The surface that this binder covers on its target, a YlxP-like protein from Chloroflexota, is mostly helical, with a strand and some loop residues alongside. It mixes charged side chains with aromatic and small nonpolar ones. The binder is a nanobody of 120 residues, with three variable loops (CDR1, CDR2 and CDR3) on a supporting framework.

Target sequence: MFVATCVITLELEGVRSLKEKRSIVKSVITRLQREFNLSVAEVDRQDAWGTAVIGLAAVGNDKAHLHRLLEKSVAWVESQRPDAPIADYSIEFL

Starting nanobody: EVQLVESGGGLVQAGGSLRLSCAASGFKNRFDLRYWYRQAPGKEREWVAAIGFTGAASYADSVKGRFTISRDNSKNTVYLQMNSLKPEDTAVYYCNVLVLVRGTIFEDYWGQGTQVTVSS

Predicted complex (target, then binder):
Amino acid sequence: MFVATCVITLELEGVRSLKEKRSIVKSVITRLQREFNLSVAEVDRQDAWGTAVIGLAAVGNDKAHLHRLLEKSVAWVESQRPDAPIADYSIEFL
Amino acid sequence: EVQLVESGGGLVQAGGSLRLSCAASGFKNRFDLRYWYRQAPGKEREWVAAIGFTGAASYADSVKGRFTISRDNSKNTVYLQMNSLKPEDTAVYYCNVLVLVRGTIFEDYWGQGTQVTVSS
Repeated sequence: MFVATCVITLELEGVRSLKEKRSIVKSVITRLQREFNLSVAEVDRQDAWGTAVIGLAAVGNDKAHLHRLLEKSVAWVESQRPDAPIADYSIEFL
Repeated sequence: EVQLVESGGGLVQAGGSLRLSCAASGFKNRFDLRYWYRQAPGKEREWVAAIGFTGAASYADSVKGRFTISRDNSKNTVYLQMNSLKPEDTAVYYCNVLVLVRGTIFEDYWGQGTQVTVSS
């Protein structure tokens, strides 16, 4: 059994309120959960308007499959949200 | 049309080093994901290393600390620096690219492979 995690940092251009940030973050999280069947949450910097830190996790029996799943989800987020570009991301196995 | 050409394989003694290259053509997608896989005779193809579009790198446990993946976007080329080579690293090494086409649809491209042989 393998568990993979991914942490994505988003830059939130033009965001001027915490309410506006929460709307964007909720949309990203909900779509990741639906499209990729991942465990997803905001995991840091909840008090910052201009950035969001999203955590992803998946469980499986094949490291390569898990790695590809997480990389696909990251590429998909970047393609869908040009208003919230990815500043950085990292993938780790527990 | 996407094409991948691996180079840099060869015969090397244990403890030696090699640098593999994978030159890509036919796409300029900054959302592409680049991989190295390897397949030893009689074994299943296994993942070795990956590098994402931001430069984030990941490695299989068997090569961590010895291999380094990198990319040069100006040359559309991915490298695998292999240090402290062991006989068990002997395999055909394959370059693999995932390209997001539309929605959640990815296309998967493979090179022909380059042979790495590590003698004891």

Residues are numbered sequentially along each chain, without an antibody numbering scheme. Every structure and every change in binding described here comes from computation, not from measurement. Each step makes its substitutions in the best design so far and is compared with that design.

We begin with L to Q at position 100, in CDR3, and the predicted effect is neutral for binding. The leucine only grazes the target's A75, W76 and S79, while glutamine forms a hydrogen bond to S79. A polar group must give up water to make such a bond, which may be why nothing is gained overall. The leucine stays.

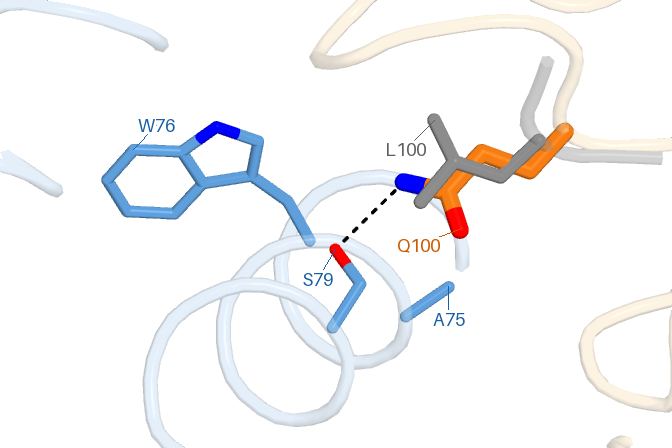
L to Q at position 100, with the old side chain in gray, the new one in orange, and target residues A75, W76 and S79 in blue. In every panel, a dashed line is a polar contact in that particular model; the description keeps to bonds found in a majority of the models.

Introducing L to T at position 100 is expected to leave binding to the target intact. The shorter threonine keeps only a faint contact with the target's A75. Together with the glutamine result, this suggests that the side chain here contributes little, and the starting design is kept.

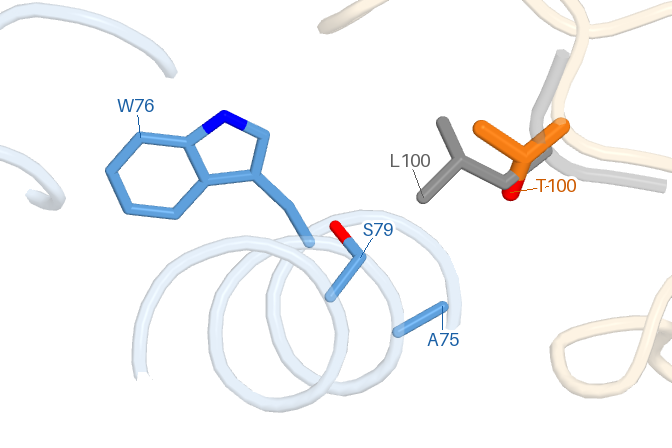
L to T at position 100, beside target residues A75, W76 and S79.

With F to H at position 31, in CDR1, predicted affinity is retained from the best design so far. Phenylalanine rests against the target's E78 and S79, and histidine does the same. In this pose one flat ring seems to serve as well as the other, so the substitution is not adopted.

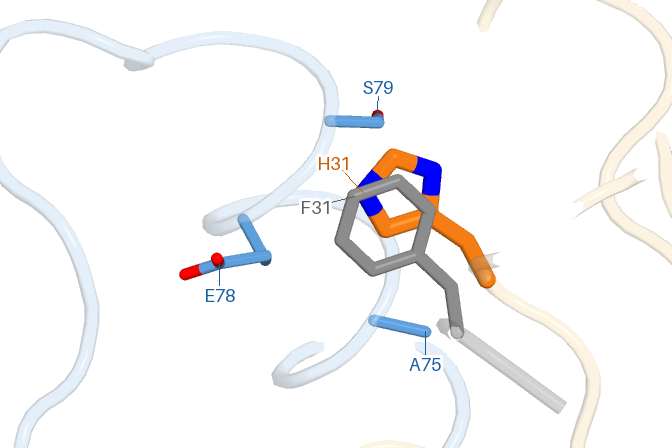
F to H at position 31, beside target residues A75, E78 and S79.

For D to I at position 108, in CDR3, the computed effect is unfavorable for binding. Aspartate forms a salt bridge with the target's R68, which the uncharged isoleucine cannot do. The variant has no reliable modelled placement on the target, so the lost charge pairing is only a likely explanation. The aspartate stays.

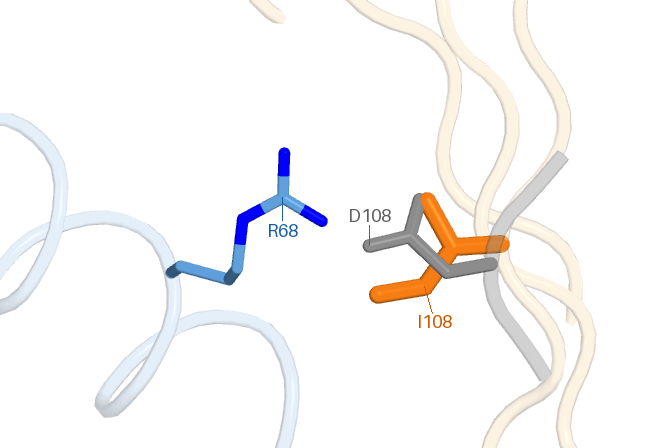
D to I at position 108, with target residue R68.

Introducing L to D at position 33 together with S to T at position 58 is predicted to lower binding. Beforehand, the binder's L33 lies against the target's E71, and its S58 touches and hydrogen-bonds to the target's H67. Afterwards the pose is too uncertain to read. An aspartate beside a glutamate could be repelled, but the threonine may share the blame. Both are dropped.

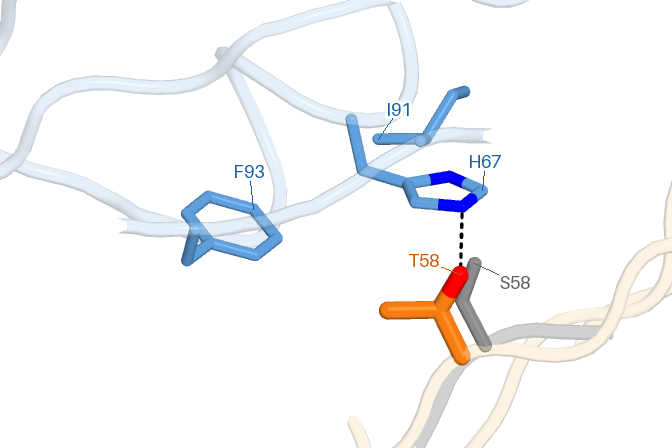
S to T at position 58, with target residues H67, I91 and F93.

With G to L at position 52, in CDR2, predicted affinity improves over the best design so far. Glycine, having no side chain, scarcely reaches the target's E71 and Y89. Leucine settles against the target's V74, E78, I86 and Y89, and covering this largely nonpolar patch is a plausible source of the gain.

The whole pose also shifts. The binder's F31 picks up the target's P82, its L33 picks up A75, and its Y35 moves from R68 to E71. Meanwhile the binder's W47 and F53 let go of the target's A64 and V74, respectively. L52 is carried forward.

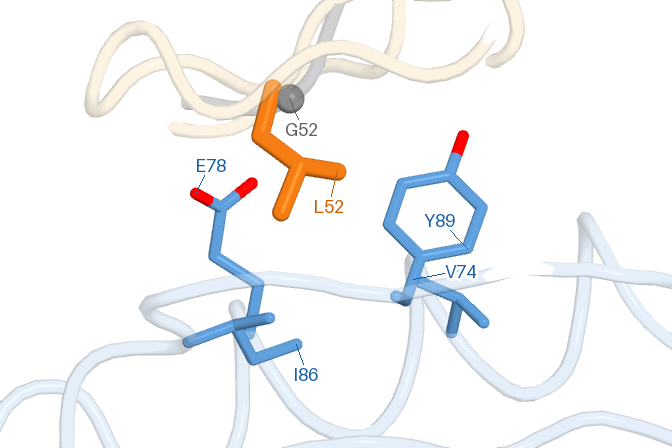
G to L at position 52, with the old binder laid onto the new pose, among target residues V74, E78, I86 and Y89.

For A to T at position 57, in CDR2, the modelled effect is neutral for binding. Either residue only brushes the target's D88 and Y89. Elsewhere the binder's T54 gains a hydrogen bond to the target's E78, while some contacts with the target's P82 and W76 are lost, and these changes may cancel. The alanine stays.

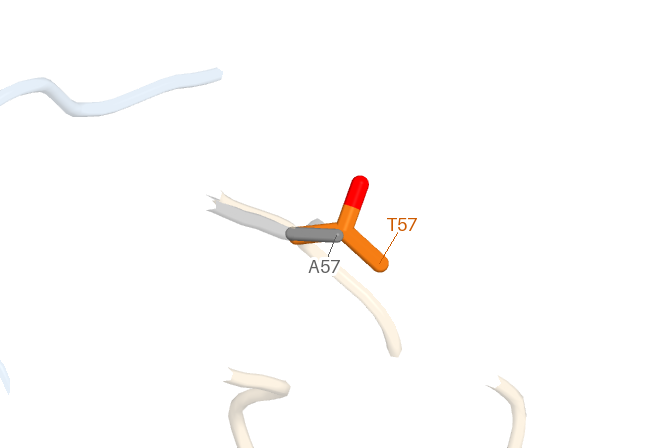
A to T at position 57, with no target residue near enough to be drawn.

Introducing S to N at position 58 is predicted to leave binding as it is. In the shifted pose this CDR2 serine sits against the target's Y89, and so does asparagine. The larger polar side chain finds no new partner, and the serine is kept.

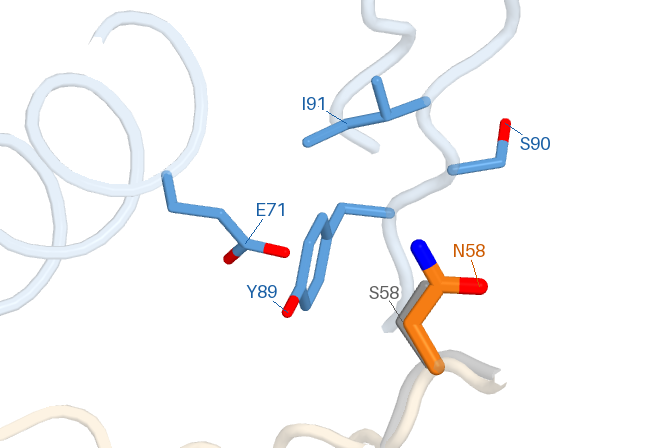
S to N at position 58, with target residues E71, Y89, S90 and I91.

With L to M at position 52 and F to W at position 106, predicted affinity is diminished versus the best design so far. The leucine occupies the patch around the target's V74 and I86, and the CDR3 phenylalanine lies on the target's K72, A75 and W76. The variant cannot be placed with confidence. Methionine is more flexible and tryptophan bulkier, so either could spoil a close fit, but their effects cannot be separated. Neither is kept.

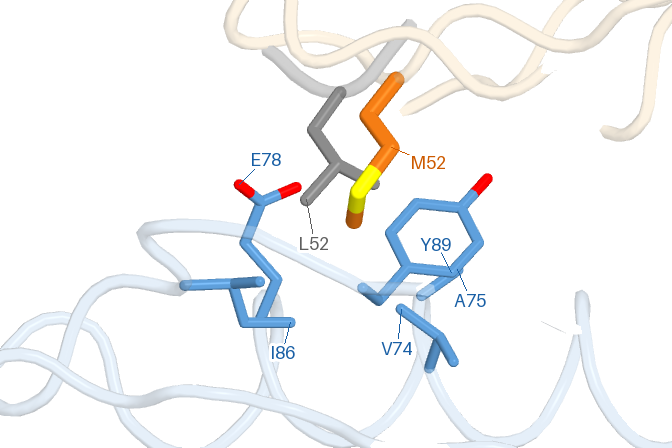
L to M at position 52, among target residues V74, A75, E78, I86 and Y89.

For L to Y at position 33, in CDR1, the predicted effect is neutral for binding. Leucine contacts the target's E71 and A75, whereas tyrosine contacts A75 and E78 and hydrogen-bonds to the A75 backbone. The binder's T54 also gains a bond to E78, but its F31 and L100 lose the target's P82 and W76, respectively. This looks like an even trade, and the leucine stays.

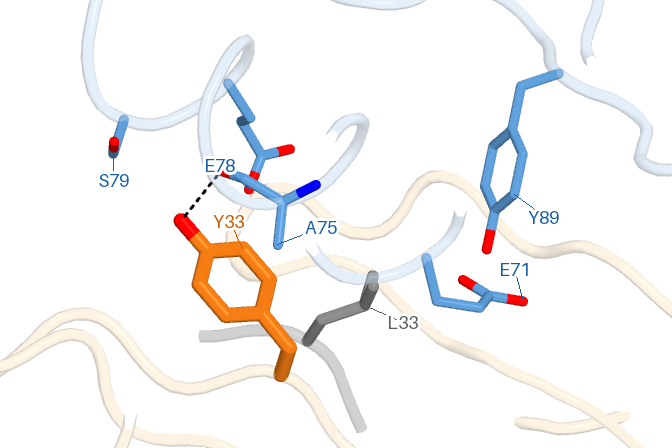
L to Y at position 33, with target residues E71, A75, E78, S79 and Y89.

Introducing L to D at position 98 and T to S at position 104, both in CDR3, is expected to raise binding to the target. The leucine lies against the target's positively charged R68 and K72. Aspartate keeps the K72 contact and forms a salt bridge with R68, which seems a better use of that setting. Serine, like threonine, sits against the target's E35 and F36, and it adds a hydrogen bond to E35.

Further off, the binder's Y35 regains the target's R68, its L52 reaches A75, and its T54 bonds to E78. Its F31 loses the target's P82, and its L100 and F106 lose W76. Neither substitution is tested alone, so the credit belongs to the pair, and both are carried forward.

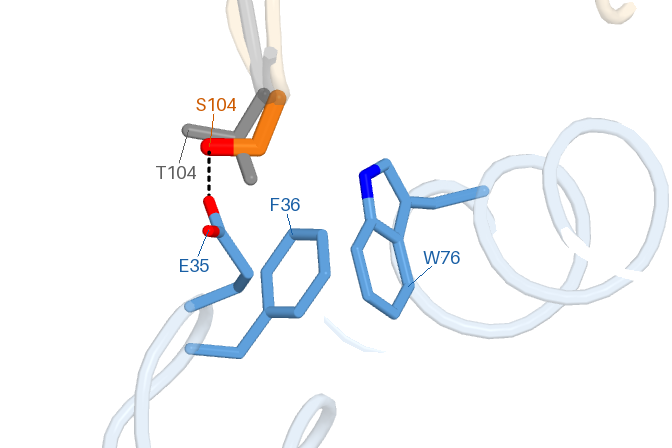
T to S at position 104, with target residues E35, F36 and W76.

With F to V at position 31, computed affinity falls below that of the best design so far. Both side chains touch the target's S79, so the local contact does not explain the result. The cost may be indirect: although the binder's S104 gains the target's W76, its L52 loses I86, its T54 loses a backbone hydrogen bond to E78, and its S58 loses a bond to Y89. Valine is rejected.

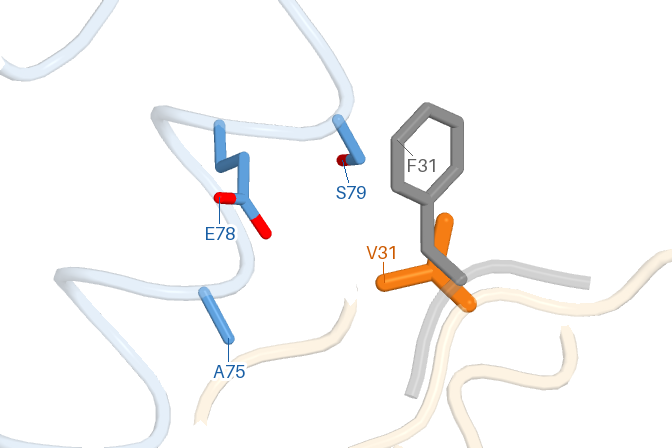
F to V at position 31, beside target residues A75, E78 and S79.

For T to I at position 54, in CDR2, the predicted effect is unfavorable for binding. Threonine lies against the target's E78 and hydrogen-bonds to it through both backbone and side chain. Isoleucine keeps the contact and the backbone bond but has no hydroxyl to offer. That loss probably outweighs a new contact between the binder's F31 and the same glutamate. The threonine stays.

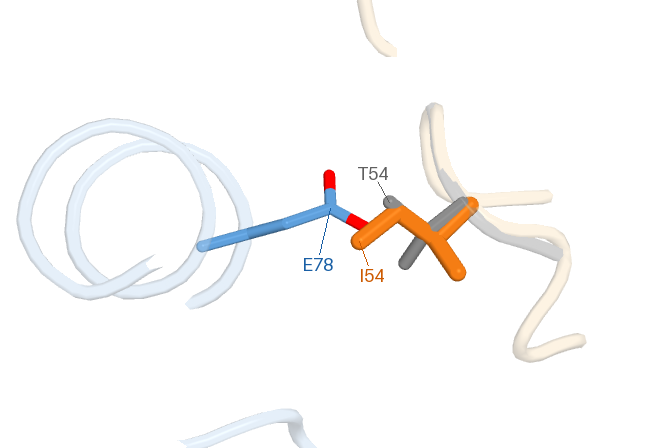
T to I at position 54, with target residue E78.

Introducing F to A at position 106 is predicted to lower binding sharply. The phenylalanine ring covers the target's K72 and A75, and with only a methyl group in its place no dependable pose emerges. A lysine has a long hydrocarbon stem that suits an aromatic neighbor, so this ring is probably an important nonpolar anchor. It is kept.

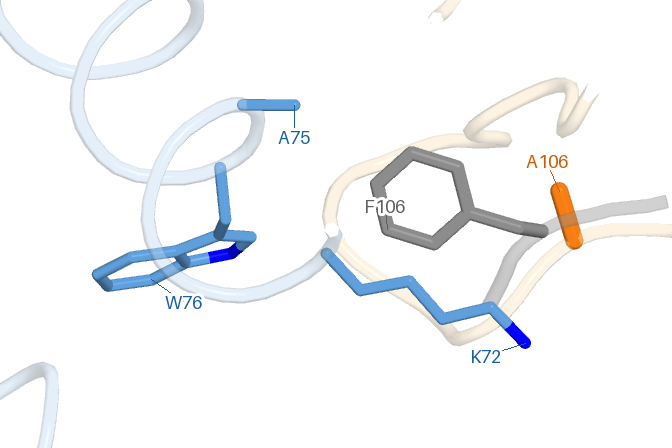
F to A at position 106, with target residues K72, A75 and W76.

With F to Y at position 106, modelled affinity is diminished versus the best design so far. Tyrosine trades the contact with the target's A75 for one with W76, keeps K72, and hydrogen-bonds to the target backbone at K72 and W76. The binder's L100 also regains W76. These added contacts do not account for a worse result; perhaps the hydroxyl is costly to bury or pushes the ring off A75. Phenylalanine stays.

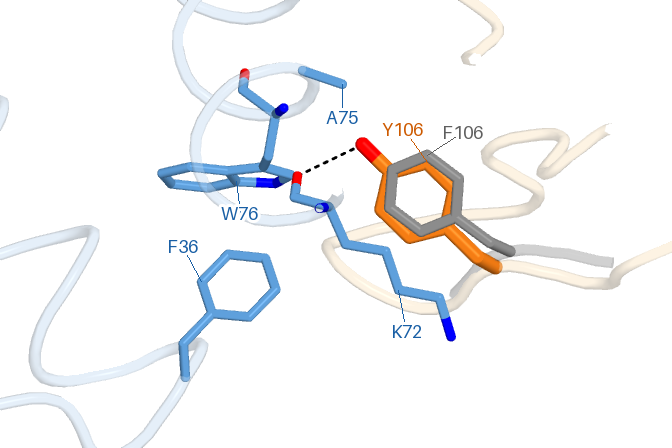
F to Y at position 106, with target residues F36, K72, A75 and W76.

For F to H at position 31, made now in a design carrying L52, D98 and S104, the predicted effect is favorable for binding. Here phenylalanine rests only on the target's S79. Histidine lies against E78 and S79, and its ring nitrogens allow hydrogen bonds to E78 and the backbone of A75. The binder's L33 also gains the target's K72, and its S104 and F106 gain W76.

The same substitution is neutral in the starting design, so the intervening changes presumably bring the ring to where its polar atoms find partners. H31 is carried forward.

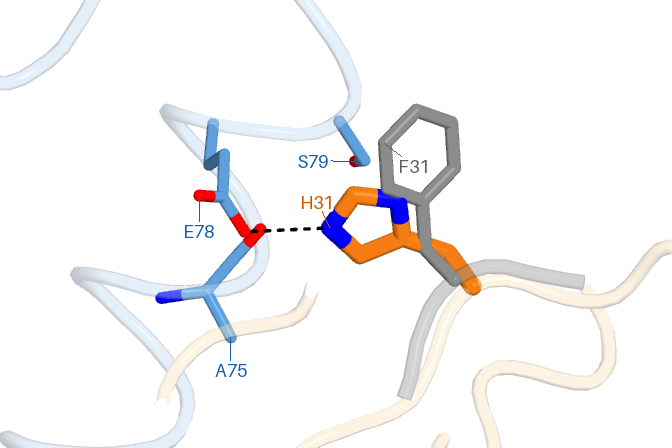
F to H at position 31, with target residues A75, E78 and S79.

The best design overall combines F to H at position 31, G to L at position 52, L to D at position 98 and T to S at position 104. It is predicted to bind far better than the starting nanobody, though confidence in its modelled interface is only moderate.

Final nanobody: EVQLVESGGGLVQAGGSLRLSCAASGFKNRHDLRYWYRQAPGKEREWVAAILFTGAASYADSVKGRFTISRDNSKNTVYLQMNSLKPEDTAVYYCNVDVLVRGSIFEDYWGQGTQVTVSS

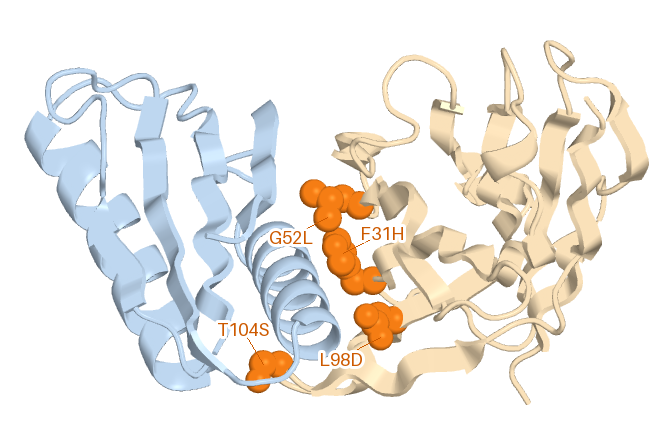
The whole final complex, with the target in pale blue, the binder in pale orange, and the side chains that differ from the start as orange spheres.

Against this target, the predictions favor nonpolar anchors surrounded by well-matched polar groups. The anchors are a leucine at binder position 52, on the target patch of V74, A75, I86 and Y89, and a phenylalanine at position 106, over the target's K72 and A75. The target's E78 is best met by hydrogen-bonding side chains, histidine at position 31 and threonine at position 54. Aspartate at position 98, facing the target's R68, and serine at position 104, facing its E35, are favored as a pair. The binder's Y37 and N96 also bond to R68, though neither is varied here.

The predictions argue against alanine or tyrosine at position 106, valine at 31, and isoleucine at 54 or, in the starting pose, at 108. They also disfavor aspartate at 33 combined with threonine at 58, and methionine at 52 combined with tryptophan at 106. The single substitutions tried at positions 33, 57, 58 and 100 make little predicted difference, even where they add a hydrogen bond, so a new bond alone is no reason to expect a gain.